Target, the putative catalytic core domain-containing MazG NTP pyrophosphohydrolase of Massilimicrobiota sp. An134: MKARKKDMESKPIYEYIGQPALLEQLGEEACELGQASLKMARYIRSENPTPKTAFDVTKDLVEEVSDVLVCIEELKAAGFINDKTINAMKEIKRTRWYERLGGNENV

Starting binder, a 120-residue nanobody numbered sequentially along its chain: QVQLQESGGGLVQAGGSLRLSCAASGSILVSLMTGWYRQAPGKQRELLASIFQGGFTTYADSVKDRFTISRDNAKNTVYLQINSLKPEDTAVYYCNSVALTASREFGEYWGQGTQVTVSS

A model of the two together, with the target as the first chain:
Amino acid sequence: MKARKKDMESKPIYEYIGQPALLEQLGEEACELGQASLKMARYIRSENPTPKTAFDVTKDLVEEVSDVLVCIEELKAAGFINDKTINAMKEIKRTRWYERLGGNENV
Amino acid sequence: QVQLQESGGGLVQAGGSLRLSCAASGSILVSLMTGWYRQAPGKQRELLASIFQGGFTTYADSVKDRFTISRDNAKNTVYLQINSLKPEDTAVYYCNSVALTASREFGEYWGQGTQVTVSS
Repeated sequence: MKARKKDMESKPIYEYIGQPALLEQLGEEACELGQASLKMARYIRSENPTPKTAFDVTKDLVEEVSDVLVCIEELKAAGFINDKTINAMKEIKRTRWYERLGGNENV
Repeated sequence: QVQLQESGGGLVQAGGSLRLSCAASGSILVSLMTGWYRQAPGKQRELLASIFQGGFTTYADSVKDRFTISRDNAKNTVYLQINSLKPEDTAVYYCNSVALTASREFGEYWGQGTQVTVSS
């Protein structure tokens, strides 16, 4: 199970942990990203504006976004998703979001 | 080693303005967020404004109409323009930066502070 650092970097992570564990890891990281996102929202609203809080919210957001993106890259490497499908769906989702906003700014 | 140096403080009459500077030096890979704070004697340190890597800014309600935070990436410097100064703005002003260092570690850095004194 334990490989030297150089050897481990030559194989995708999903080959070491398996696809079910990769999906579980993504689920865990998504929950952490949710917490980080909500804490940043509170920071922006000036609800917890201390130096330690500013450091924590910034660091956590960068780390958790990065963790989720790595998991997503591994899902692509494992063949669960691909860029063509995801990019098409992203365009659909972005369009629907604008439609919910009224397709434009206010009245 | 990352270092922050504030400047631009001083004595100013009520109603006046100052521009504070926070210059960063050292081995920073990327500056993620810079904040300006102040602390008056006997009071807790207060966050006034923040600027994020992408340019998004935030302000405390108490100062949002009078203070403006900005950044000059070429000079590696963050500014705080403080206008319509009042005696109650008298404090030591500090900058704080959250950064990713060249060694790819998160760090939090503080300057030594610059005194702003507003006379009536």

The target site comprises helical residues Met40, Tyr43, Ile44, Pro51, Lys52, Ala54, Phe55, Thr58, Lys59, Val62 and Glu63, plus loop residues Asn48, Pro49 and Thr50. Every structure and outcome here is computed, not measured. Each round mutates the binder and is compared with the incumbent, the best design so far.

## Round 1

CDR3's Glu108 rests against target Phe55. What does Glu108Val do?

Prediction: The modelled interaction gets weaker. No reliable pose emerges, but short, branched valine may lack the reach to cover Phe55.

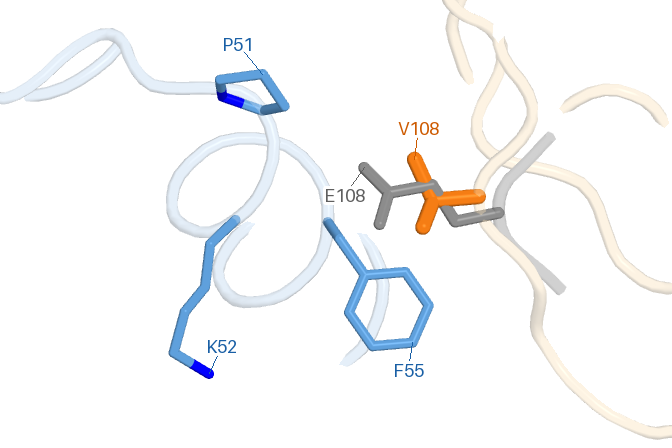
Glu108Val near target Pro51, Lys52 and Phe55, with the old side chain gray, the new one orange and target residues blue. Only one of the repeated predictions is pictured each time, with dashes for its possible hydrogen bonds; the text counts only contacts that most of the models share.

## Round 2

Phe52 in CDR2 lies against target Met40 and Tyr43. How does Phe52Ile fare?

Prediction: The mutation is expected to destabilize the complex greatly, and the binder's placement becomes uncertain. Isoleucine probably cannot replace the ring's broad, flat surface.

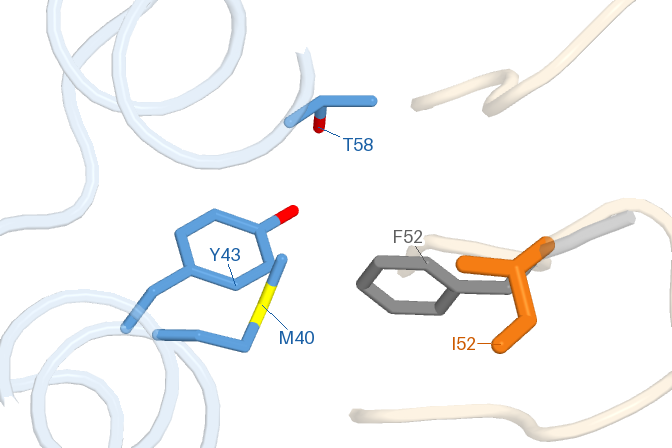
Phe52Ile, laid onto the earlier design's pose, near target Met40, Tyr43 and Thr58.

## Round 3

CDR2's Ser50 hydrogen-bonds to target Tyr43. What follows from Ser50Asp?

Prediction: The variant is superior by the score and becomes the incumbent. Asp50 keeps the bond and also presses against Tyr43. Its carboxylate is plausibly a better acceptor for the tyrosine hydroxyl.

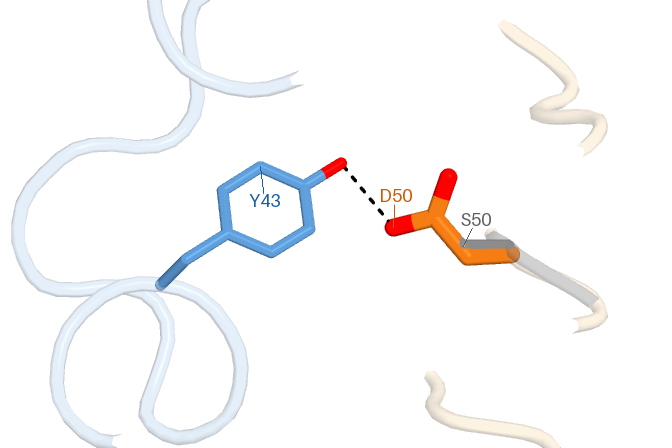
Ser50Asp beside target Tyr43.

## Round 4

CDR1's Met33 touches target Tyr43 and Ala54. In CDR3, Ala99 has no lasting contact, while Phe106 covers target Phe55, Lys59, Val62 and Glu63. What do Met33Leu, Ala99Val and Phe106Tyr do together?

Prediction: They stabilize the modelled complex, and all are carried forward. Leu33 meets target Thr58, Val99 stays off the target, and Tyr106 retains the ring's packing while hydrogen-bonding to Glu63. That bond may help, but no mutation can be credited individually.

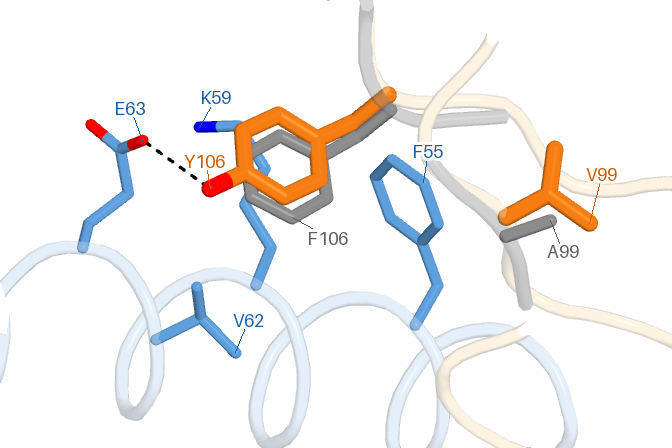
Phe106Tyr and Ala99Val, with target Phe55, Lys59, Val62 and Glu63.

## Round 5

In CDR3, Val98 touches target Phe55 and Thr58, Tyr106 spans Phe55, Lys59, Val62 and Glu63, and Gly107 grazes Phe55. What about Val98Ile, Tyr106Arg and Gly107Trp?

Prediction: The combination is inferior by the score. Ile98 keeps valine's partners, Arg106 makes no sustained contact, and Trp107 settles on Phe55, Lys59 and Val62. The tryptophan may only partly replace the tyrosine, since it misses Glu63.

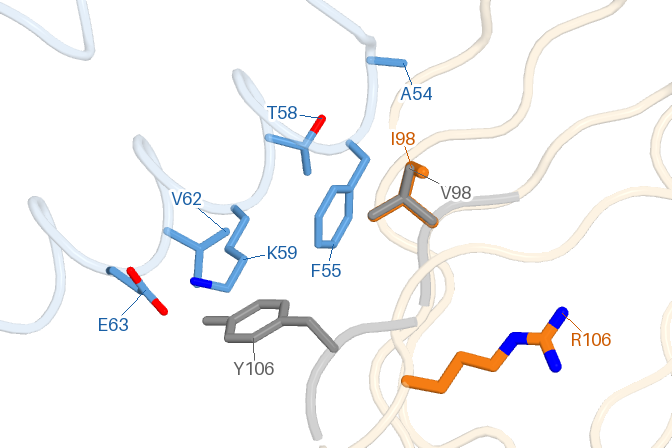
Val98Ile and Tyr106Arg, with target Phe55, Thr58, Lys59, Val62 and Glu63.

## Round 6

CDR2's Phe56 leans on target Ile44. What is the effect of Phe56Leu?

Prediction: Computed binding weakens. Leu56 has no persistent target contact, suggesting that the larger ring is needed to reach Ile44.

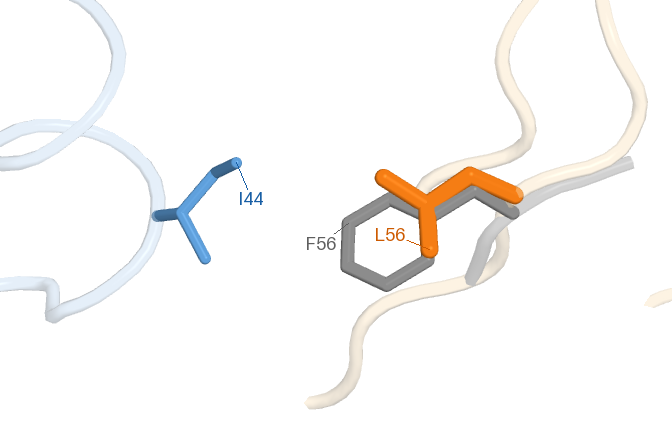
Phe56Leu near target Ile44.

## Round 7

The binder's Leu33 touches target Thr58, Asp50 bonds to Tyr43, and Tyr106 covers the patch from Phe55 to Glu63. How do Leu33Val, Asp50Asn and Tyr106Val perform?

Prediction: The modelled interaction gets much weaker, with no dependable pose. Lost bulk at 33, lost charge at 50 and the missing ring at 106 could each contribute.

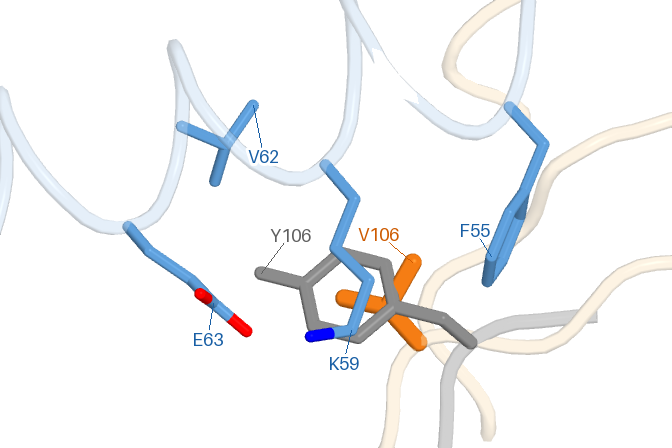
Tyr106Val, with target Phe55, Lys59, Val62 and Glu63.

## Round 8

Val30 in CDR1 has no regular contact with the target. What does Val30Ser do?

Prediction: It strengthens predicted binding and joins the incumbent. Ser30 also stays clear of the target, and binder Thr58 loses its packing against target Ile44. The contacts do not explain the gain.

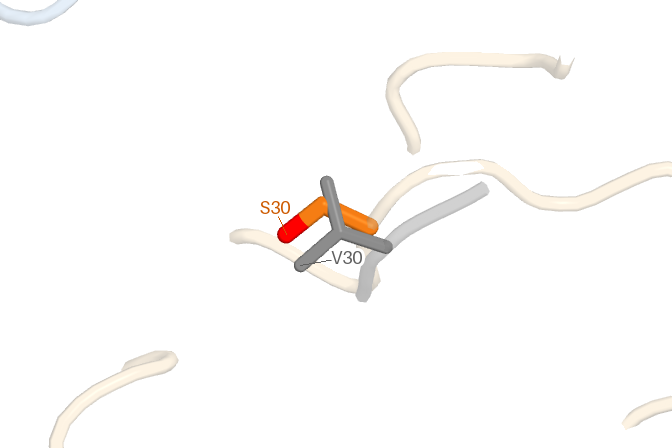
Val30Ser, with no target residue close enough to be drawn.

## Round 9

The binder's Asp50 both touches and hydrogen-bonds to target Tyr43. What happens with Asp50Leu?

Prediction: The mutation is expected to destabilize the complex. Leu50 contacts Tyr43 and Ile44 but cannot hydrogen-bond through its side chain. Binder Tyr37 bonds to Tyr43 instead and leaves target Pro51, while binder Leu47 leaves Pro49. The added hydrophobic contact apparently fails to offset the lost bond and this rearrangement.

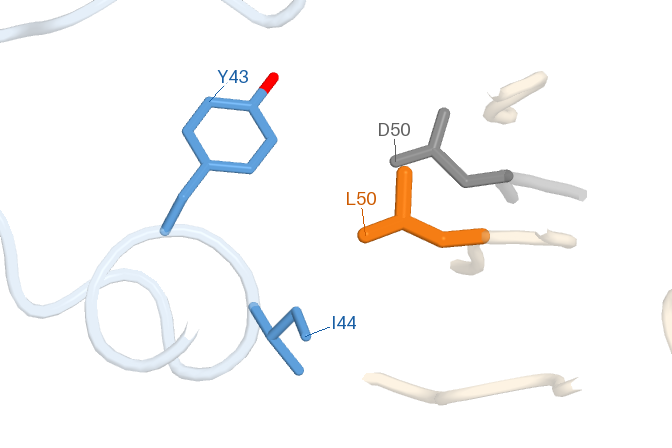
Asp50Leu beside target Tyr43 and Ile44.

## Round 10

The binder's Tyr106 lies across target Phe55, Lys59 and Val62 and bonds to Glu63. How does Tyr106Gln compare?

Prediction: It is far inferior by the score. Gln106 touches Lys59 and Val62 and bonds to the Lys59 backbone, but gives up Phe55 and Glu63. A new hydrogen bond seems a poor substitute for the ring's coverage.

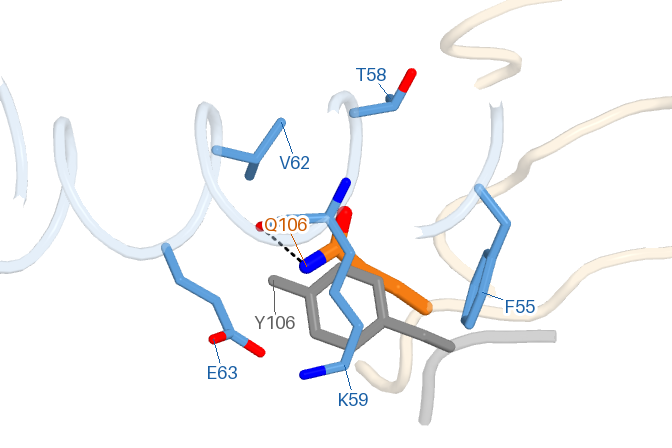
Tyr106Gln, with target Phe55, Lys59, Val62 and Glu63.

## Round 11

The binder's Asp50 bonds to target Tyr43 and Tyr106 to Glu63, while CDR3's Arg104 has no stable target contact. What comes of Asp50Ser, Arg104Gly and Tyr106Phe?

Prediction: Modelled binding weakens. Neither Ser50 nor Gly104 engages the target, and Phe106 keeps the packing without the Glu63 bond. Binder Glu108 gains contact with target Pro51. The lost hydrogen bonds are a plausible cause, though their shares are unknown.

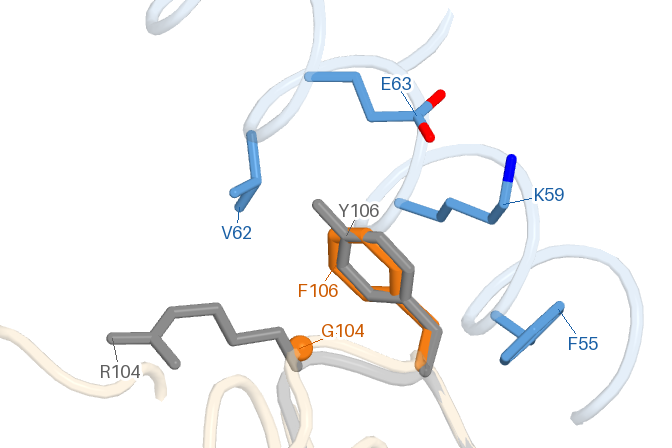
Tyr106Phe and Arg104Gly, with target Phe55, Lys59, Val62 and Glu63.

## Round 12

The incumbent's Asp50 holds target Tyr43 by packing and a hydrogen bond. What does Asp50Ser do alone?

Prediction: The computed interaction gets much weaker. Ser50 only brushes Tyr43, so the shorter, neutral side chain appears to hold it less reliably. The drop exceeds that of round 11, for reasons the contacts leave unclear.

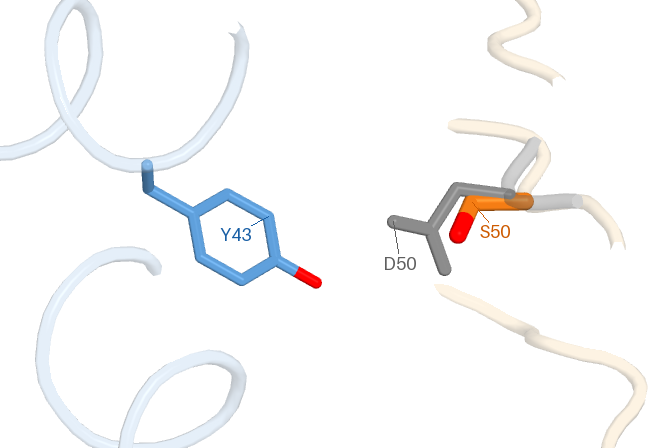
Asp50Ser beside target Tyr43.

## Round 13

CDR1's Leu32 touches target Thr58, binder Val98 meets Phe55 and Thr58, and Gly107 skims Phe55. How do Leu32Ile, Val98Ala and Gly107Leu fare?

Prediction: The set is expected to destabilize the complex severely. Ile32 keeps target Thr58, Ala98 retains only Phe55, and Leu107 still just skims it. Binder Tyr106 loses Glu63 altogether. Thinner packing at 98 or a shifted CDR3 may be responsible.

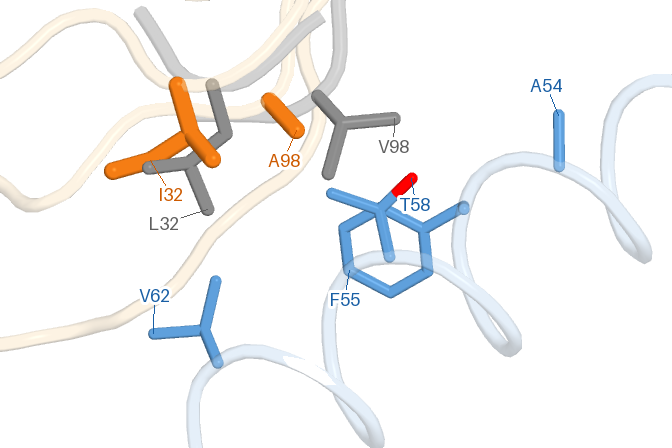
Val98Ala and Leu32Ile, with target Ala54, Phe55, Thr58 and Val62.

## Round 14

The binder's Tyr106 contacts target Phe55, Lys59, Val62 and Glu63. What follows from Tyr106Gly?

Prediction: Computed binding weakens sharply, and no trustworthy pose is found. Glycine removes the entire side chain and probably loosens the loop too.

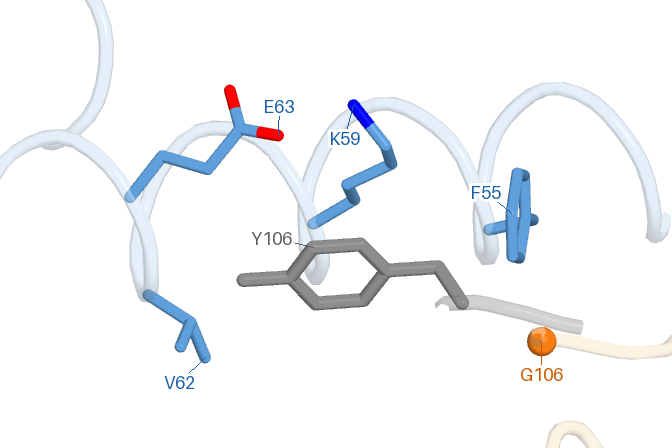
Tyr106Gly, with target Phe55, Lys59, Val62 and Glu63.

## Round 15

Binder residues Tyr106, Gly107 and Glu108 all meet target Phe55, the glycine only faintly, and Tyr106 extends to Glu63. What about Tyr106Arg, Gly107Asp and Glu108Ser?

Prediction: This variant is far inferior by the score, and its pose is unresolved. Unlike round 5, it offers no replacement ring, so Phe55 and Val62 may be left uncovered.

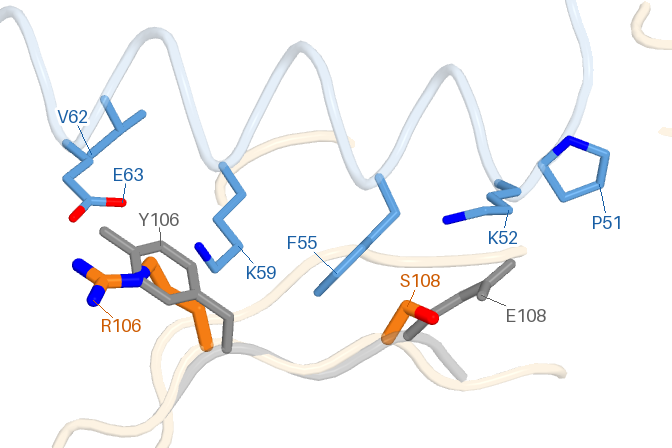
Tyr106Arg and Glu108Ser, with target Pro51, Lys52, Phe55, Lys59, Val62 and Glu63.

## Round 16

CDR1's Ser31 has no consistent target contact, CDR2's Thr58 hardly reaches target Ile44, and Glu108 rests on Phe55. What do Ser31Leu, Thr58Ile and Glu108Tyr do?

Prediction: The modelled interaction gets stronger, and all are kept. Leu31 stays off the target, Ile58 nestles against Ile44, and Tyr108 spreads across Pro51, Lys52 and Phe55. Broader nonpolar packing is a likely reason, though the mutations are not tested separately.

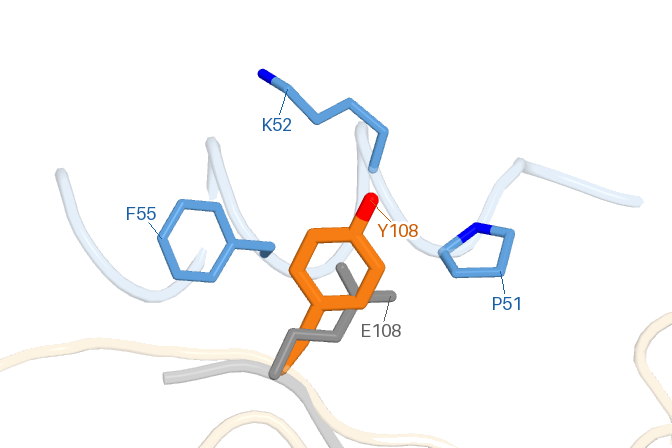
Glu108Tyr, with target Pro51, Lys52 and Phe55.

## The resulting design

The overall best design: QVQLQESGGGLVQAGGSLRLSCAASGSILSLLLTGWYRQAPGKQRELLADIFQGGFTIYADSVKDRFTISRDNAKNTVYLQINSLKPEDTAVYYCNSVVLTASREYGYYWGQGTQVTVSS

It carries Val30Ser, Ser31Leu, Met33Leu, Ser50Asp, Thr58Ile, Ala99Val, Phe106Tyr and Glu108Tyr. It is far superior to the start by the score, and its interface is predicted with confidence.

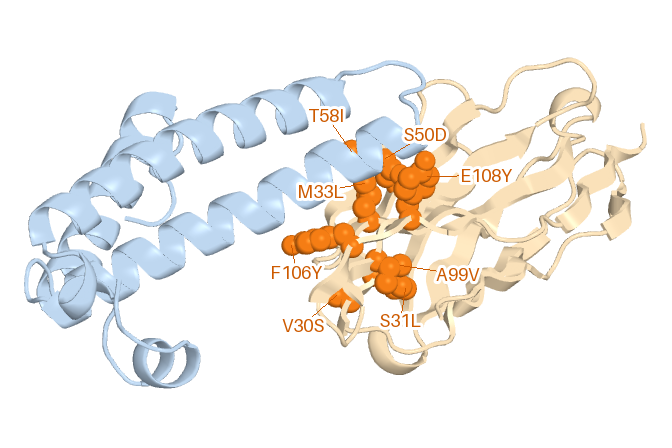
The final complex, with the target pale blue, the binder pale orange and side chains that differ from the start as orange spheres.

## What the target wants

The predictions favor an aromatic ring at binder position 106 across target Phe55, Lys59 and Val62, with tyrosine also bonding to Glu63. They favor aspartate at 50 as a partner for target Tyr43, and phenylalanines at 52 and 56 against Met40 and Ile44.

With less direct evidence, they favor binder Ile58 against Ile44, Tyr108 over Pro51, Lys52 and Phe55, and medium-sized hydrophobic side chains at 32, 33 and 98 along target Tyr43, Ala54, Phe55 and Thr58. Binder Ser30 helps without touching the target. The framework also contributes: Tyr37 and Trp110 contact target Pro51, Leu47 contacts Pro49, and Arg45 and Leu47 make backbone hydrogen bonds with Asn48.

The predictions disfavor replacing the rings at 52, 56 or 106 with smaller or nonaromatic side chains, placing serine or leucine at 50, and shortening 108 to valine.